Side-chain changes in a minibinder for a bacterial DUF427 protein

The binder covers a surface of a bacterial DUF427 domain-containing protein where several loops meet strands, and where exposed aromatic and aliphatic side chains lie among lysines and glutamates. All structures and binding outcomes here are computed predictions, not laboratory measurements.

Target sequence: MAHPEIKEPSAGHPITIEPTKGRVQVRVNGELVADTTAALGLREATLPAVQYIPIADVIQDRLTRTDTSTYCPFKGNASYYSVTTSAGDTVDDVIWTYEQPYPAVEKIAGHVAFYPDKADISVSDQ

Starting binder, 64 residues: SLEKKLKKEFAKKRYGKLLFKQFEEVKNNPEALQDFIDFLKSDPGYTNMEAPIKVLEEILKEMQ

This is the structural model for those sequences.
Amino acid sequence: MAHPEIKEPSAGHPITIEPTKGRVQVRVNGELVADTTAALGLREATLPAVQYIPIADVIQDRLTRTDTSTYCPFKGNASYYSVTTSAGDTVDDVIWTYEQPYPAVEKIAGHVAFYPDKADISVSDQ
Amino acid sequence: SLEKKLKKEFAKKRYGKLLFKQFEEVKNNPEALQDFIDFLKSDPGYTNMEAPIKVLEEILKEMQ
Repeated sequence: MAHPEIKEPSAGHPITIEPTKGRVQVRVNGELVADTTAALGLREATLPAVQYIPIADVIQDRLTRTDTSTYCPFKGNASYYSVTTSAGDTVDDVIWTYEQPYPAVEKIAGHVAFYPDKADISVSDQ
Repeated sequence: SLEKKLKKEFAKKRYGKLLFKQFEEVKNNPEALQDFIDFLKSDPGYTNMEAPIKVLEEILKEMQ
């Protein structure tokens, strides 16, 4: 079995993880599905922070873990969830998570991120 | 030029200006440019990047 390539963050591809200042709320088709003041902002290079939300702050009875998997050489294997709204609409693979993140990003263990083109993510002051 | 083509391809994307700025940060370092390409190919937050990735690969090829 071939081993995946593993890469370390470097000056050319830095990764930082810092607590997000403020409240992060996520809506799927208008329905609030996550609400936290404990999100982590993960920044890679000069790109915008990705909000990683504690899974405990996501509505659990609306999540379905799917068979989708992807691989990032910096972060590890990503697993996915779909969200089903109270109206019965399912948004497929709207959430990714690293269940066993590589050491450089270990802080995002137990956190999930949402696709911004499939969910509405807001960050407010306070 | 390939950079103009890249800028046009990134402009179609959600974070196009920031993606092009990252290219400008790494364009003279082949290892960092390869890392940027690998990131775009694999990161779940950056979908539908096939067209800009092809241009980036052409740019990297010309550096070698």

The binder engages mainly through its second and third helices and the loop after them. Each candidate changes binder residues in the running best, initially this starting design, and is compared with it.

Q: Leu19 in helix 2 rests on target Leu47, while Asp35 in helix 3 meets target Phe74 and forms a salt bridge with Lys7. What do Leu19→Phe and Asp35→His do together?

A: They are predicted to diminish binding. The candidate cannot be placed reliably on the target. Removing the charge opposite Lys7 may matter, but neither change is tested alone.

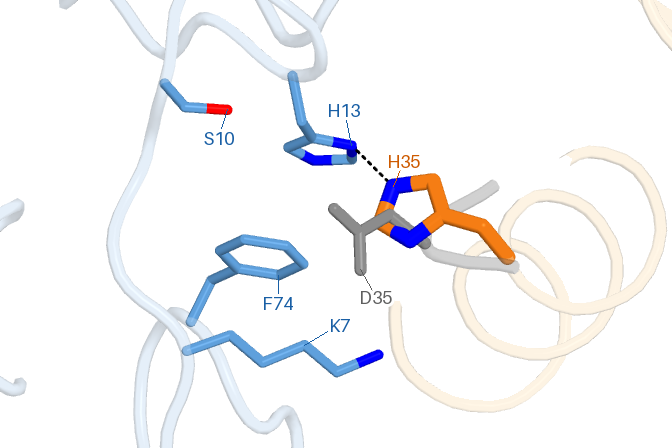
Asp35→His, with the old side chain gray, the new one orange, and target Lys7, Ser10, His13 and Phe74 blue. In every panel, a dashed line is a polar contact in that particular model; the text follows the consensus of the predictions, so the two can differ.

Q: Val26 in helix 2 grazes target Gly12, and Gln34 in helix 3 just reaches target Lys7. How about Val26→Phe with Gln34→Arg?

A: This is a poorer predicted binder, with uncertain placement. Extra bulk near Gly12 or positive charge near Lys7 could be responsible.

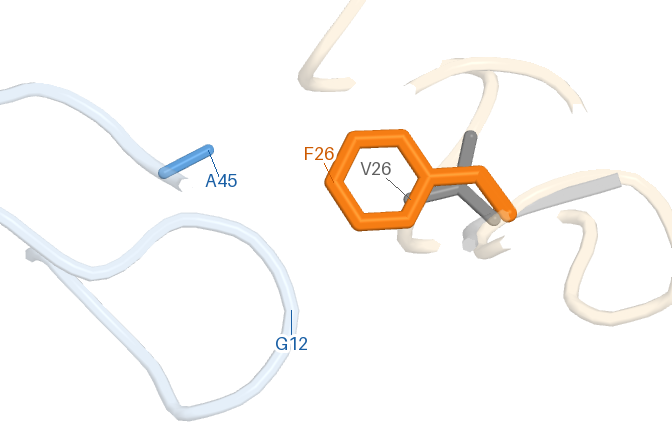
Val26→Phe beside target Gly12 and Ala45.

Q: Phe39 in helix 3 nestles against target His13, Glu44 and Leu47. What follows from Phe39→Tyr?

A: The candidate is inferior by the score and has no dependable bound structure. Tyrosine adds only a hydroxyl, which may lack room or a hydrogen-bond partner.

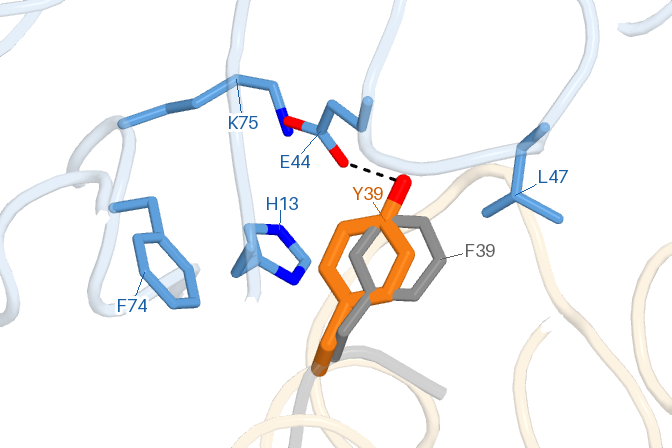
Phe39→Tyr among target His13, Glu44, Leu47 and Phe74.

Q: Ser42, ending helix 3, brushes target Tyr71, Cys72 and Pro73. What does Ser42→Gly do?

A: It is predicted to boost binding greatly and becomes the running best. Glycine only skims target Thr70, Tyr71 and Cys72, while binder Pro44 gains contact with target Tyr98. The following loop may settle differently, though the contacts hardly explain so large a gain.

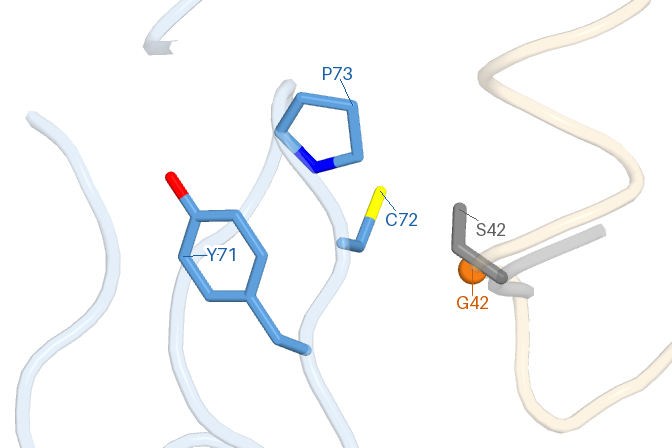
Ser42→Gly near target Tyr71, Cys72 and Pro73.

Q: Gly45, in that loop, makes slight contact with target Trp96 and Tyr115. How does Gly45→Met fare?

A: It gives a better predicted binder and is carried forward. Methionine lies against target Val50, Trp96 and Pro116, probably covering nonpolar surface that glycine leaves open.

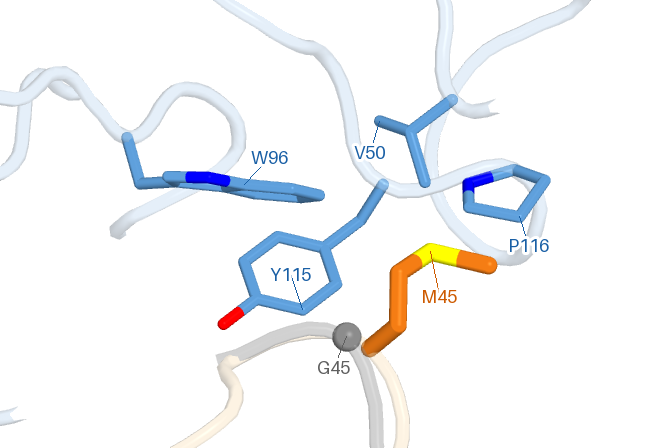
Gly45→Met with target Val50, Trp96, Tyr115 and Pro116.

Q: Val26 still grazes target Gly12. What happens with Val26→Tyr?

A: By the score, it is far inferior. Tyrosine presses on Gly12 and hydrogen-bonds to its backbone, but binder Ala32 loses contact with that glycine. The ring may push the target loop away from helix 3.

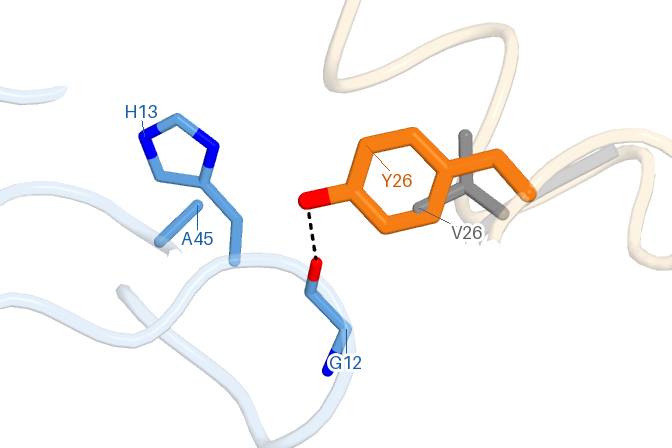
Val26→Tyr beside target Gly12, His13 and Ala45.

Q: Phe39 now touches target Phe74 as well as His13, Glu44 and Leu47. What about Phe39→Val?

A: Predicted binding diminishes. Valine keeps the other partners but misses Leu47, and among several nearby shifts binder Leu19 also loses Leu47. A short, branched side chain probably fills this space less well than the ring.

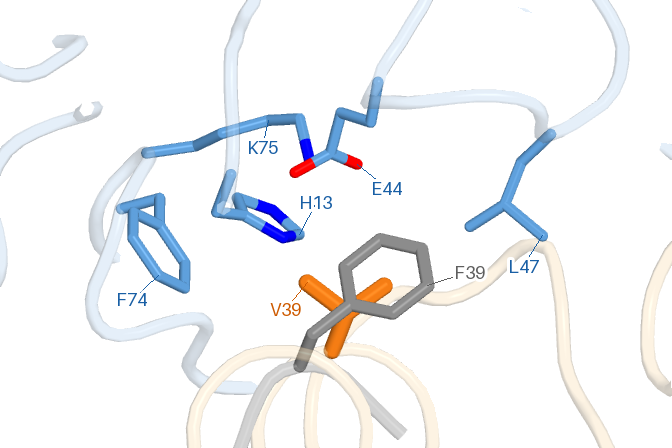
Phe39→Val among target His13, Glu44, Leu47 and Phe74.

Q: Phe39 holds those same contacts, and loop residue Pro44 lies against target Trp96 and Tyr115, hydrogen-bonding to the latter through its backbone. What comes of Phe39→Leu with Pro44→Ile?

A: The result is a far poorer predicted binder, with no trustworthy placement. Both replacements are nonpolar, suggesting that shape matters, but their effects cannot be separated.

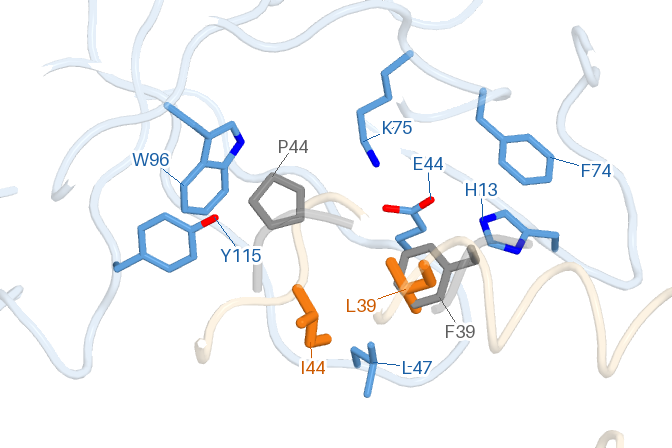
Phe39→Leu and Pro44→Ile with target His13, Leu47, Phe74, Trp96 and Tyr115.

Q: Asp38 in helix 3 forms a salt bridge with target Lys7. What does Asp38→Thr bring?

A: Predicted binding is about level, and the running best stands. Threonine touches target Lys7 and Pro73, while binder Met45 loses target Val50. This salt bridge seems dispensable, perhaps because binder Asp35 also pairs with Lys7.

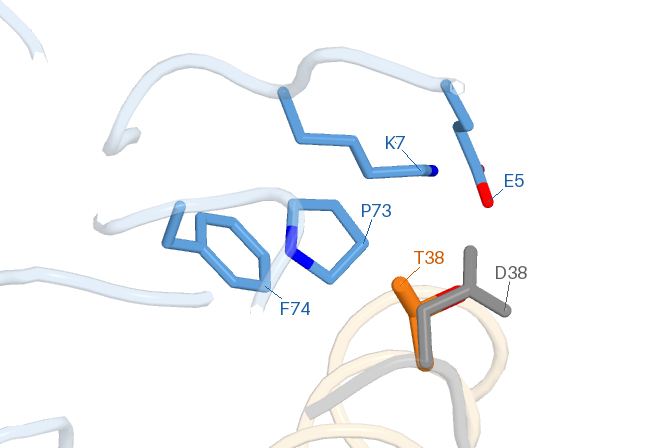
Asp38→Thr near target Glu5, Lys7 and Pro73.

Q: Loop residue Asp43 makes a salt bridge with target Lys75 but sits near the like charge of target Glu44. How does Asp43→Leu compare?

A: It is predicted to diminish binding sharply. Leucine only brushes target Leu47. Despite new contacts at binder Arg14 and Leu18, hydrogen bonds from binder Gln22 to target Thr46 and binder Pro44 to target Tyr115 disappear. The Lys75 pairing probably anchors the loop.

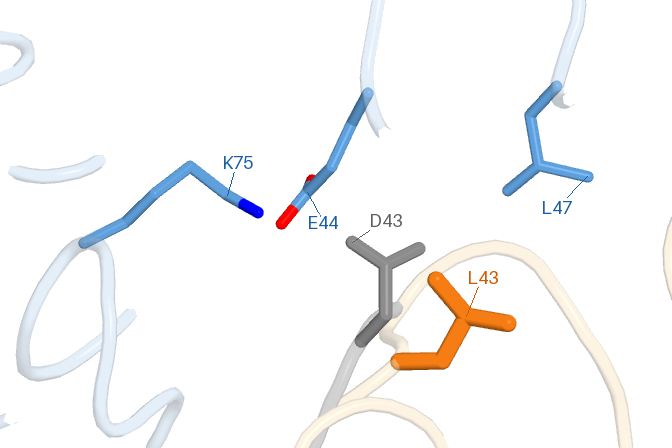
Asp43→Leu beside target Glu44, Leu47 and Lys75.

Q: Gln22 in helix 2 touches target Ala45 and hydrogen-bonds to Thr46. What is the effect of Gln22→Val?

A: The prediction hardly moves, and glutamine stays. Valine rests against target Ala45 and Leu47, so nonpolar contact may offset the lost hydrogen bonds.

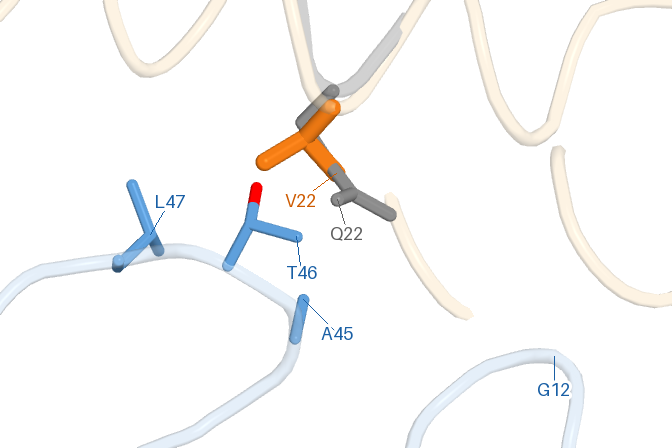
Gln22→Val with target Ala45, Thr46 and Leu47.

Q: Gly42 skims target Thr70, Tyr71 and Cys72. Where does Gly42→Tyr lead?

A: To a comparable predicted binder, so glycine remains. Tyrosine reaches target His3, Pro4 and Pro73, while binder Ala32 loses target Gly12. Since a large ring is tolerated, small size alone cannot explain glycine's advantage over serine.

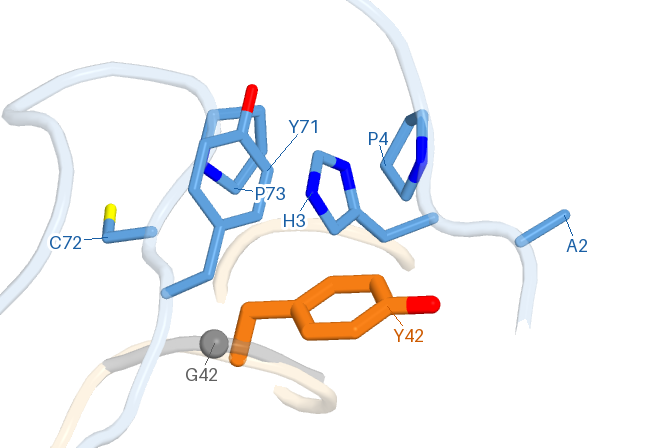
Gly42→Tyr near target His3, Pro4 and Pro73.

Q: Leu19 rests on target Leu47. How about Leu19→Met?

A: It is roughly equal by the score and is not kept. Methionine scarcely reaches Leu47, and neighbouring binder residues trade contacts around target Gly12 and Thr46. Gains and losses may cancel.

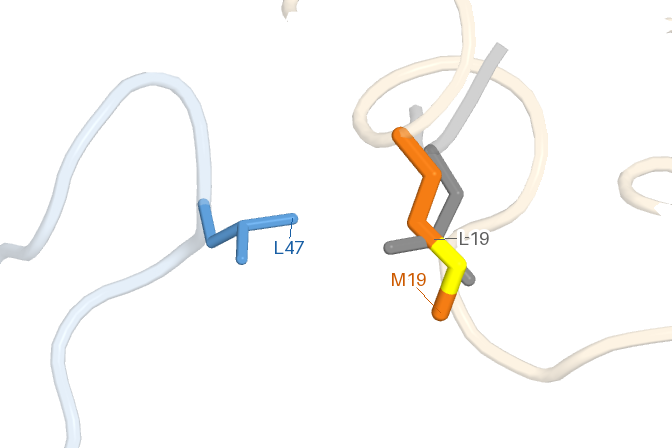
Leu19→Met beside target Leu47.

Q: With Val26 lightly touching target Gly12, what does Val26→Leu do?

A: It yields a poorer predicted binder. Leucine makes the same faint contact, which leaves the loss unexplained, although every candidate with a larger residue here fares worse.

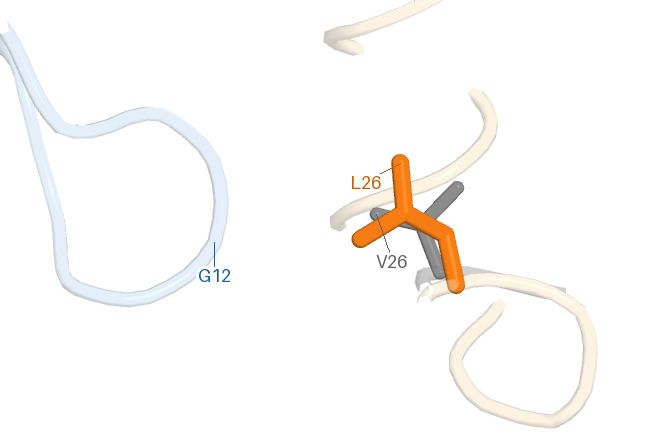
Val26→Leu beside target Gly12.

Q: Pro44 lies against target Trp96 and Tyr115. What happens with Pro44→Gln?

A: The score marks it inferior. Glutamine keeps the backbone bond to Tyr115, touches target Ala78 and Trp96, and hydrogen-bonds to Thr70 and Tyr98. Those bonds may not repay the cost of stripping water from a flexible polar side chain.

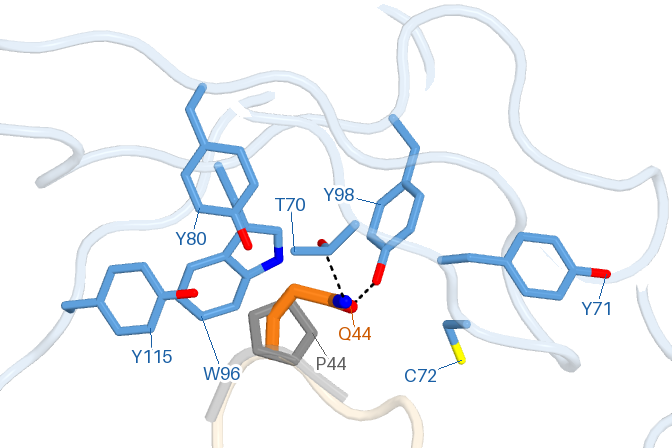
Pro44→Gln among target Thr70, Trp96, Tyr98 and Tyr115.

Q: Asp43 pairs with target Lys75, close to Glu44. What follows from Asp43→Asn?

A: A far poorer predicted binder results. Asparagine hydrogen-bonds to target Glu44 but cannot form the salt bridge. As it nearly matches aspartate in shape, lost charge is the likely cause, as with leucine.

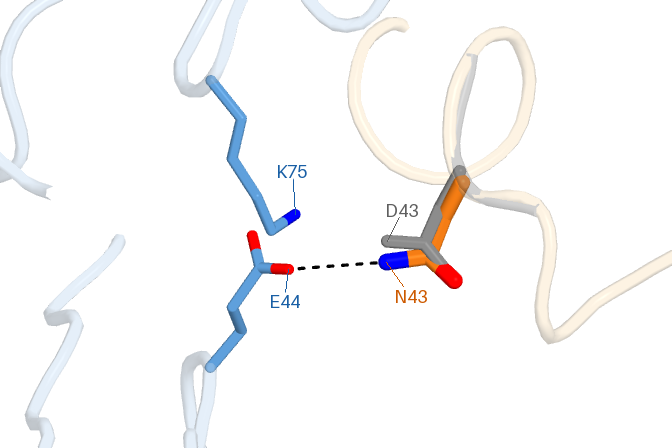
Asp43→Asn with target Glu44 and Lys75.

Q: Ala32 in helix 3 touches target Gly12, and Pro44 still meets target Trp96 and Tyr115. How do Ala32→Tyr and Pro44→Ala fare together?

A: The candidate is superior by the score and becomes the running best. Tyrosine covers target Ala11 and Gly12, while alanine retains Trp96 and the backbone bond to Tyr115. Binder Gln22, Asp35 and Asp43 also gain contacts. Broader coverage or a less constrained loop could help, but neither change can be credited alone.

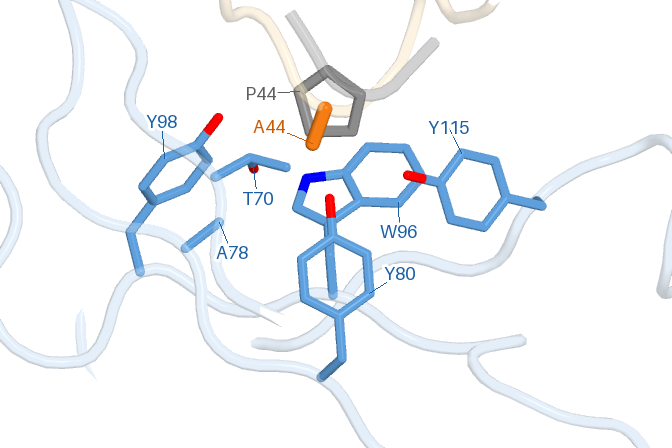
Pro44→Ala among target Tyr80, Trp96, Tyr98 and Tyr115.

Q: Gln22 now hydrogen-bonds to target Gly12 and Thr46, and Asp38 pairs with target Lys7. What about Gln22→Met with Asp38→Ser?

A: Predicted binding is essentially unchanged, and neither is adopted. Methionine contacts target His13, Ala45 and Leu47, with a backbone hydrogen bond to Thr46. Serine touches target Lys7 and hydrogen-bonds to Glu5. Both positions again appear tolerant.

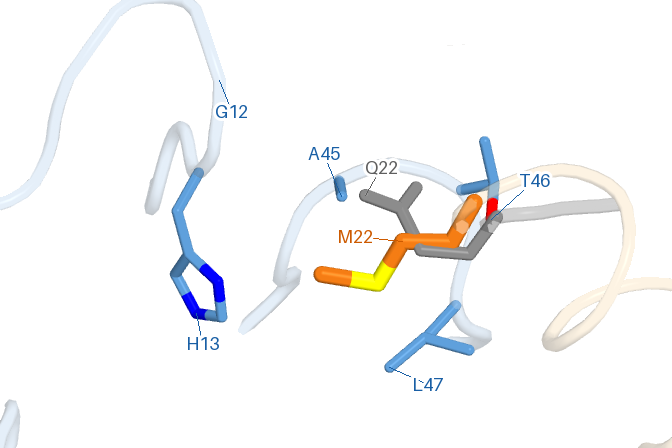
Gln22→Met with target His13, Ala45, Thr46 and Leu47.

The best design in this ranked series carries Ala32→Tyr, Ser42→Gly, Pro44→Ala and Gly45→Met. It is a far better predicted binder than the start, with a confidently modelled interface.

Final sequence: SLEKKLKKEFAKKRYGKLLFKQFEEVKNNPEYLQDFIDFLKGDAMYTNMEAPIKVLEEILKEMQ

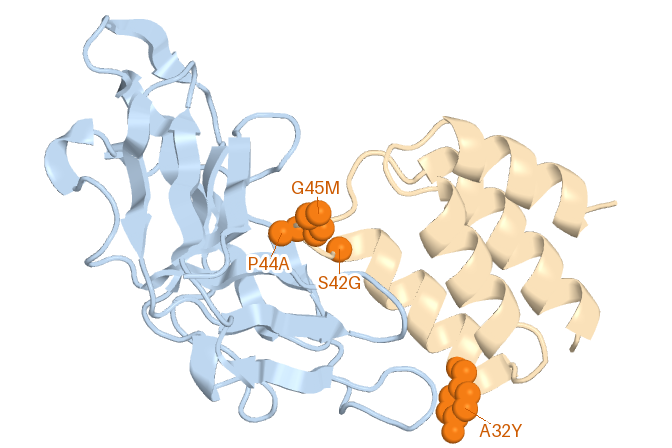
The final complex, with the target pale blue, the binder pale orange and side chains that differ from the start as orange spheres.

The predictions favor a binder built around Phe39, set among target His13, Leu47 and Phe74, and a negatively charged Asp43 facing target Lys75. They also favor a long nonpolar side chain, Met45, over target Val50, Trp96 and Pro116, glycine rather than serine at binder position 42, and Tyr32 together with Ala44. Binder Asp35 keeps its salt bridge to target Lys7, though its separate worth is untested.

Binder positions 19, 22 and 38 accept some variety. The predictions argue against neutralizing Asp43, enlarging Val26, replacing Phe39 with tyrosine or a smaller aliphatic residue, and placing glutamine at binder position 44, even where such a change adds hydrogen bonds.